The target is tRNA-uridine aminocarboxypropyltransferase from unclassified Elusimicrobiota.

Target sequence: MAKKNNFPIDAKKNNREECYACYRAKKNCLCGSVKPFFTKMRFVILMHTKEARKQRTGTARLAKLCLKNAELLIGTEFTQNERVNSLLQDPSYSPFVLYPGPKAVNFKTLGNALPAEGKTLLIFVIDGTWACAKSLLNKSRNIRALPRLSFSRSYMSGFAIKKQPREHCVSTIEALYYLCEEAQEAGYEKLNAANEILMVIFKKLVDTQLNYQMGKDRGRQYKKPKKVPGDLNA

Starting minibinder: PDPDDIPIYEKNDTPEDDDDNIIILKVFARYIDGERHVFARVIRNDKLVFEFKTTSQLLALDVGIAVAEALR

All structures and binding effects here are computed, and none is measured.

## Round 1: D46G

The starting design is the first reference, and its loop mutation D46G is expected to hurt greatly. D46 only grazes target C19 and Y20, yet with glycine that contact fades and the binder docks differently. Such light contact explains little, though glycine may loosen the loop.

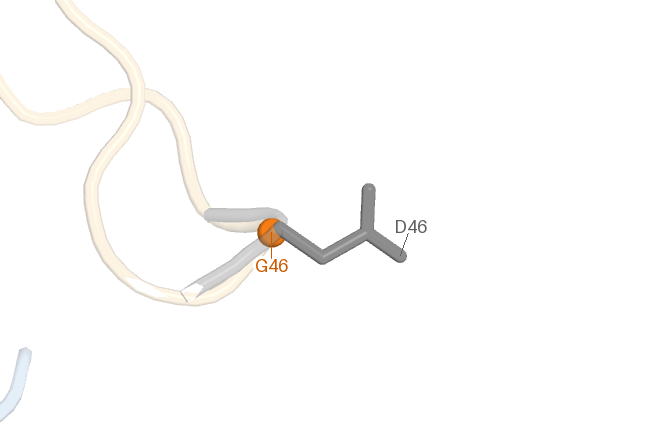
D46G, with the old binder laid onto the new pose and no target residue near enough to draw; close-ups show old side chains gray, new ones orange and target residues blue. Here and below, any dashes link polar atoms that lie close in one sampled model; the text follows the consensus of the predictions, so the two can differ.

## Round 2: P7I and N12R

P7I and N12R, both in strand 1, give a much poorer predicted binder. P7 rests on target I74, while N12 hydrogen-bonds to the target backbone at K64, L65 and L67. The variant has no reliable pose. Arginine probably cannot replace a small amide at this lysine-rich helix end, although P7I may share the blame.

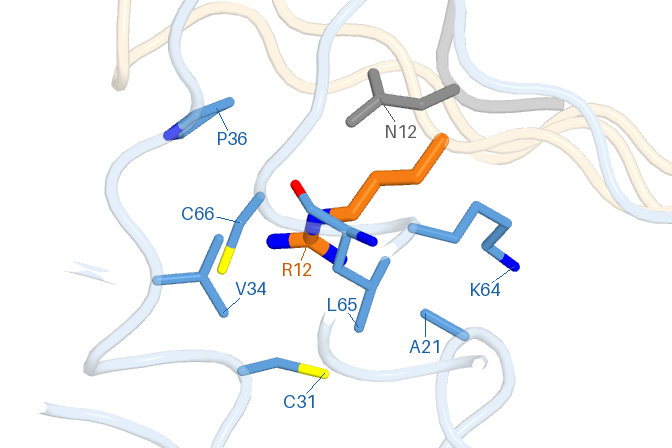
N12R, laid onto the earlier pose, with target K64, L65 and C66.

## Round 3: P1N and I6V

With P1N at the N-terminus and I6V in strand 1, computed binding goes up. P1 lies against target E18, Y20 and Y23. Asparagine still touches E18 and Y23 and adds a hydrogen bond to the target's C19 backbone. Position 6 has no lasting contact either way, so the new bond is a plausible but unisolated cause. This variant becomes the reference.

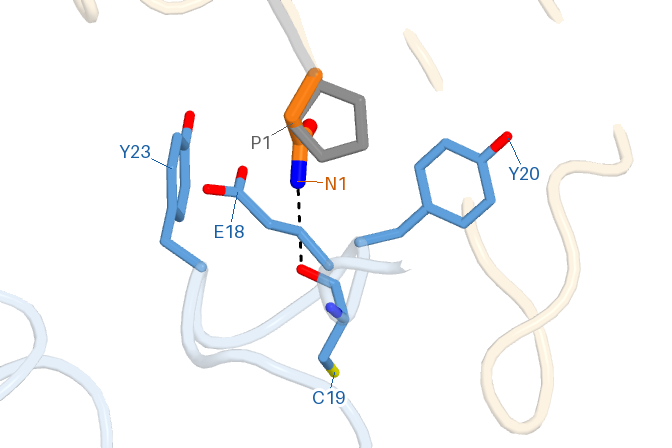
P1N with target E18, C19, Y20 and Y23.

## Round 4: Y9D and I24Q

Y9D in strand 1 and I24Q in strand 2 are together expected to hurt badly. Y9 covers target E71 and L73 and hydrogen-bonds to E71, while I24 meets target K64 and L65. The variant cannot be placed with confidence. Aspartate may repel E71, and glutamine may suit L65 less well than isoleucine does.

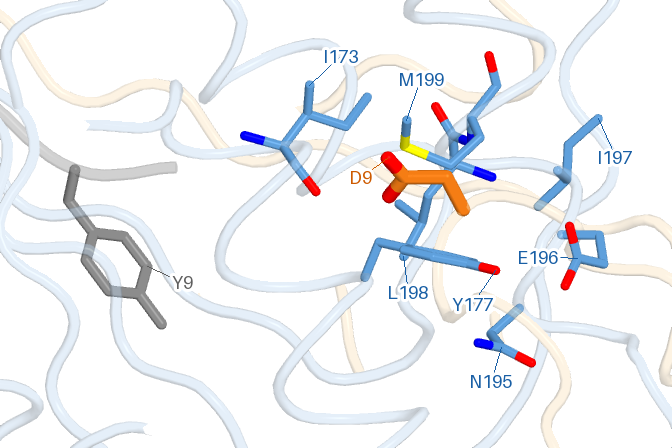
Y9D, laid onto the earlier pose, with target I173, Y177 and N195 to M199.

## Round 5: K26M

K26M, in strand 2, makes a better predicted binder. Lysine touches target Y20 and Y23 and hydrogen-bonds to the Y20 backbone. Methionine gives up that bond, keeps both tyrosines and adds target A21, suggesting that this patch prefers a flexible nonpolar chain. Binder N1 and P7 also gain contacts. The mutation is carried forward.

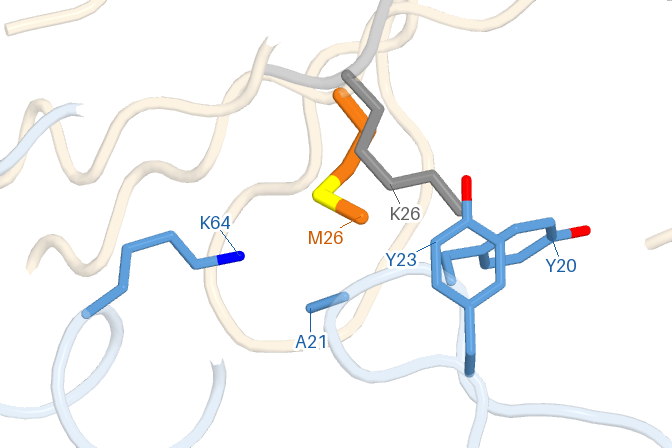
K26M with target Y20, A21, Y23 and K64.

## Round 6: D19P

The loop mutation D19P sends computed binding sharply down. D19 forms a salt bridge with target K68, which uncharged proline merely brushes. The binder shifts, gaining contacts through its L48 and F50 but losing the N1 hydrogen bonds. Both the missing charge and a stiffer backbone could contribute.

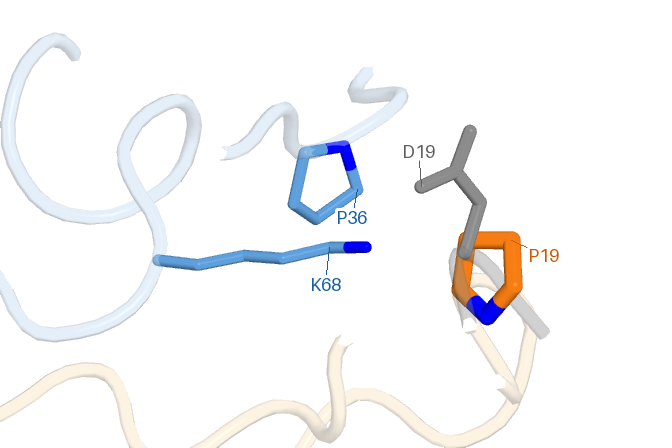
D19P with target P36 and K68.

## Round 7: E16D and I22V

E16D and I22V shorten two loop side chains and yield a far poorer predicted binder. The local contacts do not explain this: position 16 keeps target F38 and K68 and adds a hydrogen bond to N69, while position 22 stays on target P36. Farther away, binder N1 loses its bonds to target E18 and C19, which may matter.

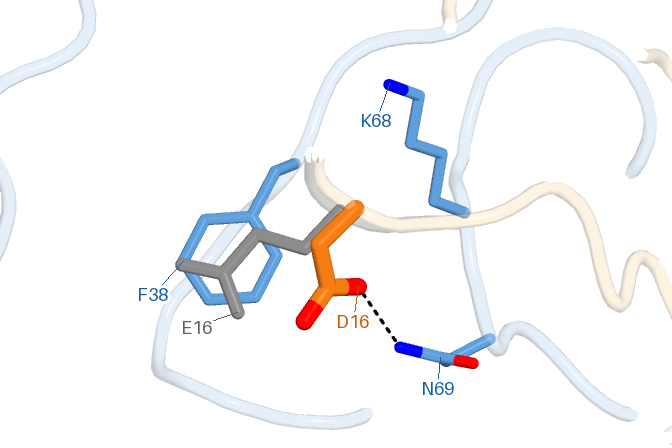
E16D with target F38, K68 and N69.

## Round 8: P15E and D33W

The loop mutations P15E and D33W are expected to hurt considerably. Position 15 keeps its backbone hydrogen bond to target K68, and position 33 has no persistent contact before or after. Binder N1 again loses its hydrogen bonds, so the effect may be indirect.

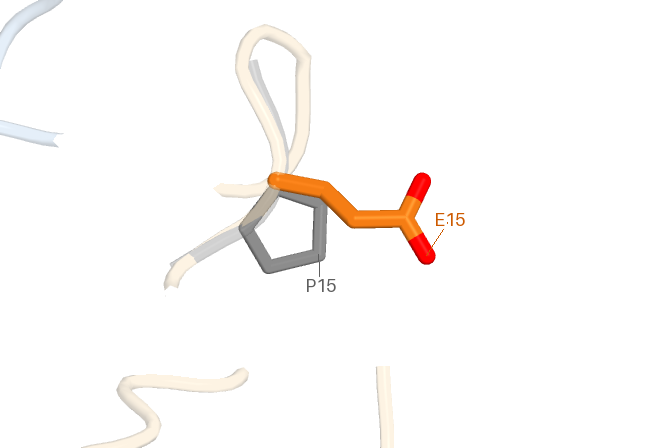
P15E, with no target residue near enough to draw.

## Round 9: D4A and E10R

When D4A in the opening loop accompanies E10R in strand 1, computed binding goes down steeply. D4 has no stable target partner, but E10 forms salt bridges with target R61 and K64. No dependable pose remains, plausibly because arginine brings a positive charge toward two others.

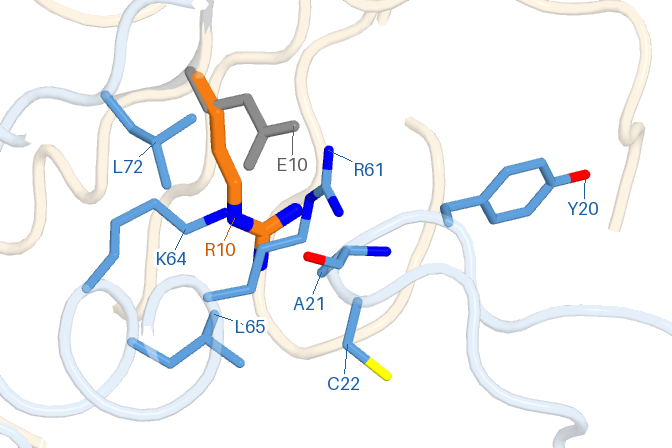
E10R, laid onto the earlier pose, with target R61, K64, L65 and L72.

## Round 10: E10D and D19E

E10D and D19E preserve charge and produce a much poorer predicted binder. In the reference, E10 pairs with target R61 and K64, and D19 with target K68. The variant finds no convincing placement. Salt bridges depend on reach as well as charge, so either change in length could be responsible.

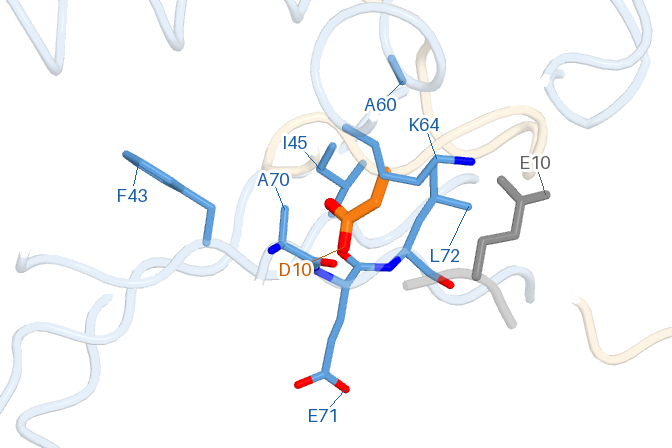
E10D, laid onto the earlier pose, with target A60, K64 and L72.

## Round 11: N1Q and R41Q

N1Q, combined with R41Q in strand 3, is expected to hurt severely. N1 hydrogen-bonds to the target backbone at E18 and C19, whereas the longer glutamine holds no steady contact. Position 41 leaves target Y20 and only skims target P8 as the binder moves. Either mutation could drive that movement.

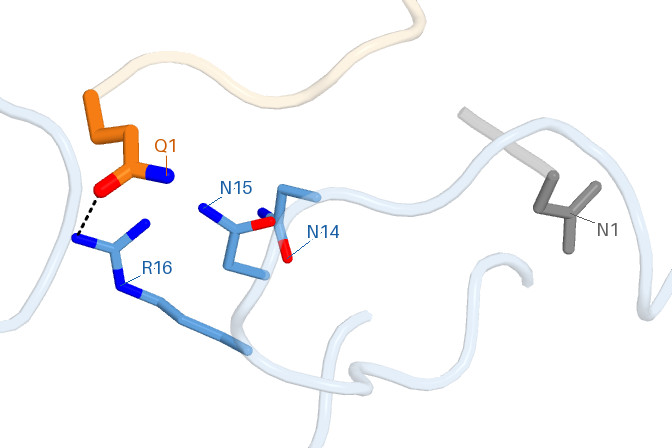
N1Q, with the old binder laid onto the new pose, beside target N14, N15 and R16.

## Round 12: I24W and F28K

With I24W and F28K in strand 2, computed binding goes far down. I24 fits against target A21 and L65, and F28 lightly touches target Y23. The variant's pose is too uncertain to assign contacts. Tryptophan may be too bulky, or lysine may disturb the binder's own packing.

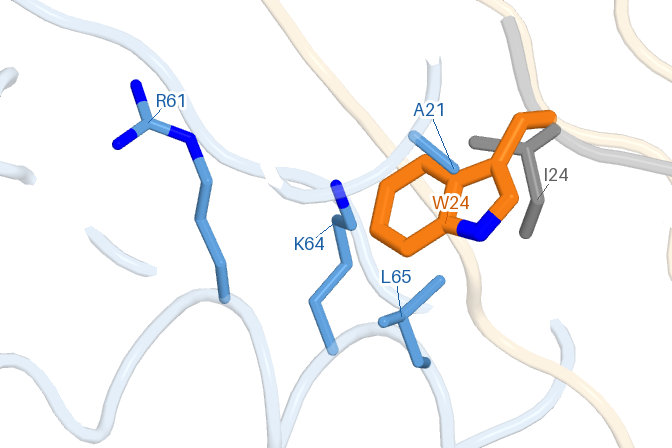
I24W, laid onto the earlier pose, with target A21, R61, K64 and L65.

## Round 13: I43Y and L58Q

I43Y in strand 3 and L58Q in the helix are together expected to help. Each position keeps its target partner, Y20 and E82 respectively. Tyrosine may offer Y20 a broader aromatic surface, and glutamine may be a more suitable neighbour for a carboxylate. Binder I24 and D46 now also lean on Y20, with D46 adding a hydrogen bond, while a few contacts lapse, including binder R41 with Y20. Neither mutation can be credited alone, and both enter the reference.

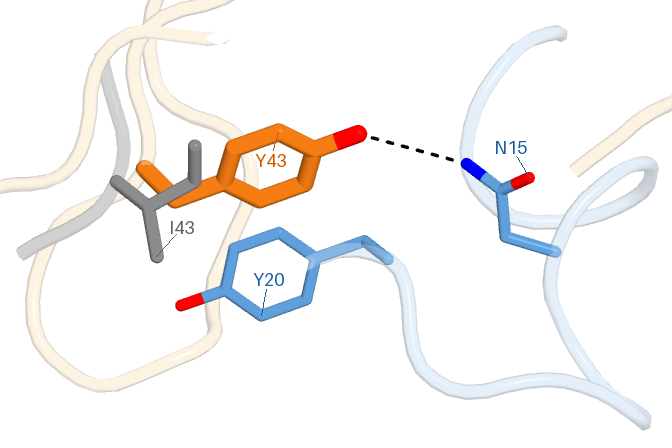
I43Y with target N15 and Y20.

## Round 14: R41N

R41N, in strand 3, gives a far poorer predicted binder. Neither side chain contacts the target consistently, so direct interactions offer no explanation. The binder nevertheless shifts, and its N1 loses the bond to target C19. Arginine may support the binder's own sheet, where asparagine is generally less at home.

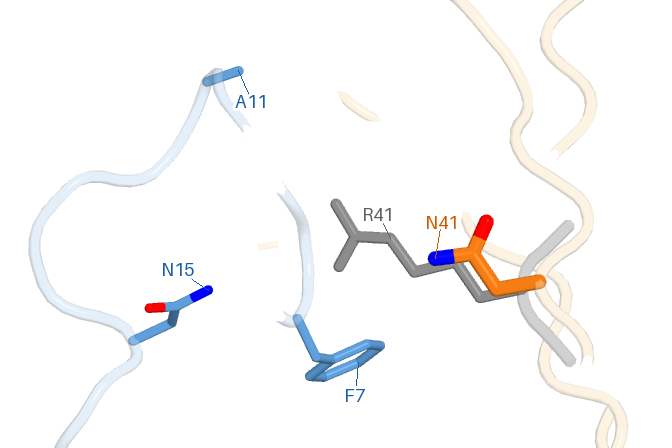
R41N with target F7, A11 and N15.

## Round 15: E10F

E10F alone takes computed binding down markedly. Phenylalanine keeps the backbone hydrogen bond to target L72 and lies against K64 and L65, but the salt bridges to R61 and K64 vanish and the pose moves. Nonpolar contact apparently cannot replace these charge pairs, a reading consistent with the arginine and aspartate variants if reach also matters.

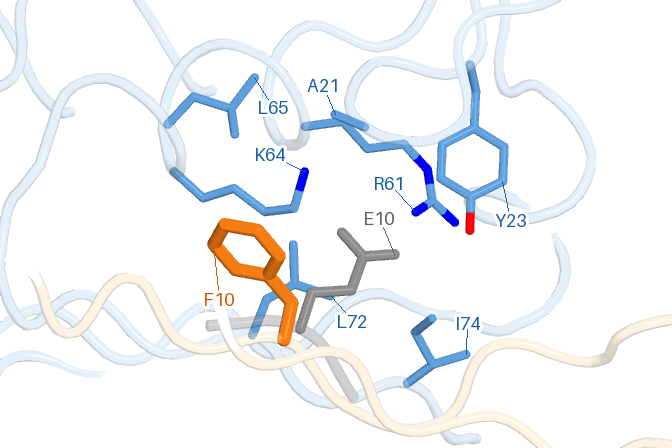
E10F with target R61, K64, L65 and L72.

## Round 16: H37F

H37F, in strand 3, leaves computed binding about level. Neither ring has a regular target contact, which fits the lack of effect. The reference keeps histidine.

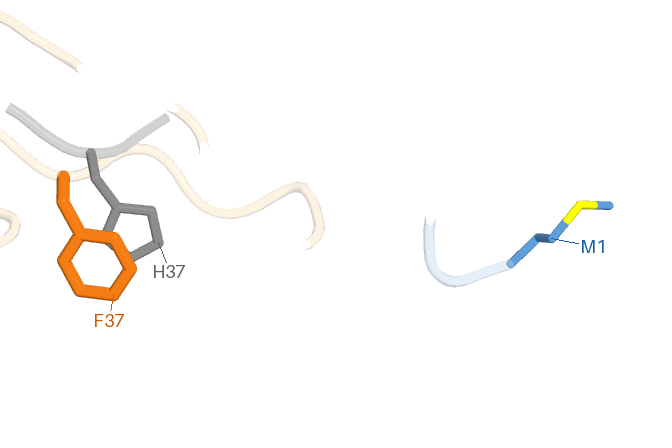
H37F with target M1.

## Round 17: K11H and Q58H

K11H in strand 1 and Q58H in the helix are expected to hurt greatly. K11 touches target E71 but also lies near the like charges of target R42 and R83, while Q58 rests on target E82. Although histidine should ease that repulsion, the variant has no reliable pose. Lysine may be useful beside E71, or the fault may lie at position 58.

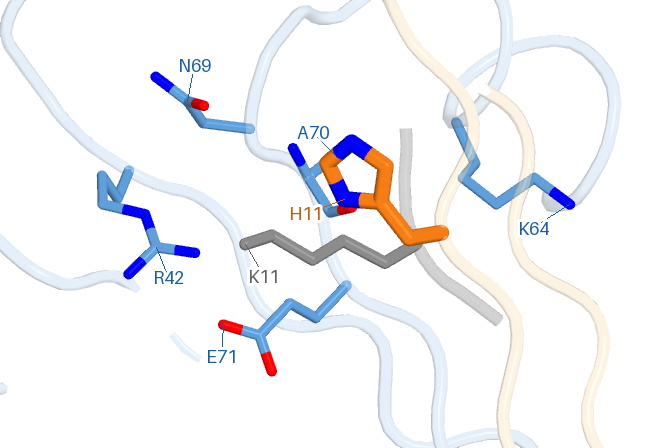
K11H, laid onto the earlier pose, with target R42, N69 and E71.

## What the target wants

The best design is the reference set in round 13. It carries P1N, I6V, K26M, I43Y and L58Q, has a confidently modelled interface, and is a far better predicted binder than the start.

Final sequence: NDPDDVPIYEKNDTPEDDDDNIIILMVFARYIDGERHVFARVYRNDKLVFEFKTTSQQLALDVGIAVAEALR

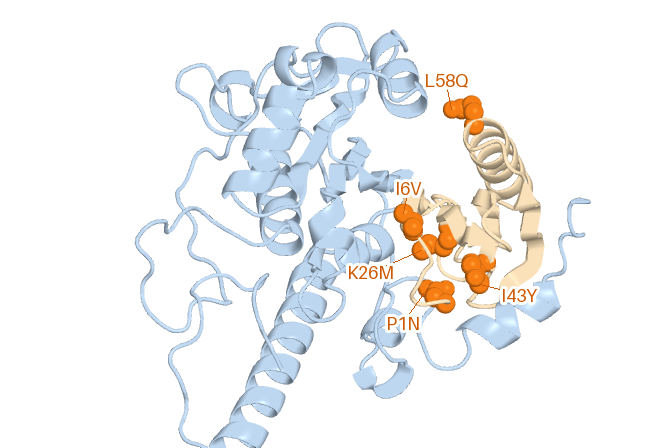
The final complex, with the target pale blue, the binder pale orange and side chains that differ from the start as orange spheres.

The predictions favor a binder strand that pairs with the target backbone from N69 to I74. Along it, they favor glutamate at position 10 to reach target R61 and K64. Less directly, since the evidence comes from paired mutations, they support tyrosine at 9 over target E71 and L73, and asparagine at 12 against the target's helix end. In the following loop, aspartate at 19 suits target K68.

Around target Y20 and Y23, the predictions favor nonpolar methionine at binder position 26. A short amide at 1 and an aromatic ring at 43 also belong to favorable pairs, as does glutamine at 58 beside target E82.

The changes to avoid, on these predictions, are removing the charges at binder positions 10 and 19 and, more tentatively, resizing those acids or putting a bulky or polar residue at 24. Binder R41 and D46 are also worth keeping: replacing either sharply lowers computed binding, even in a reference where it has little or no contact with the target.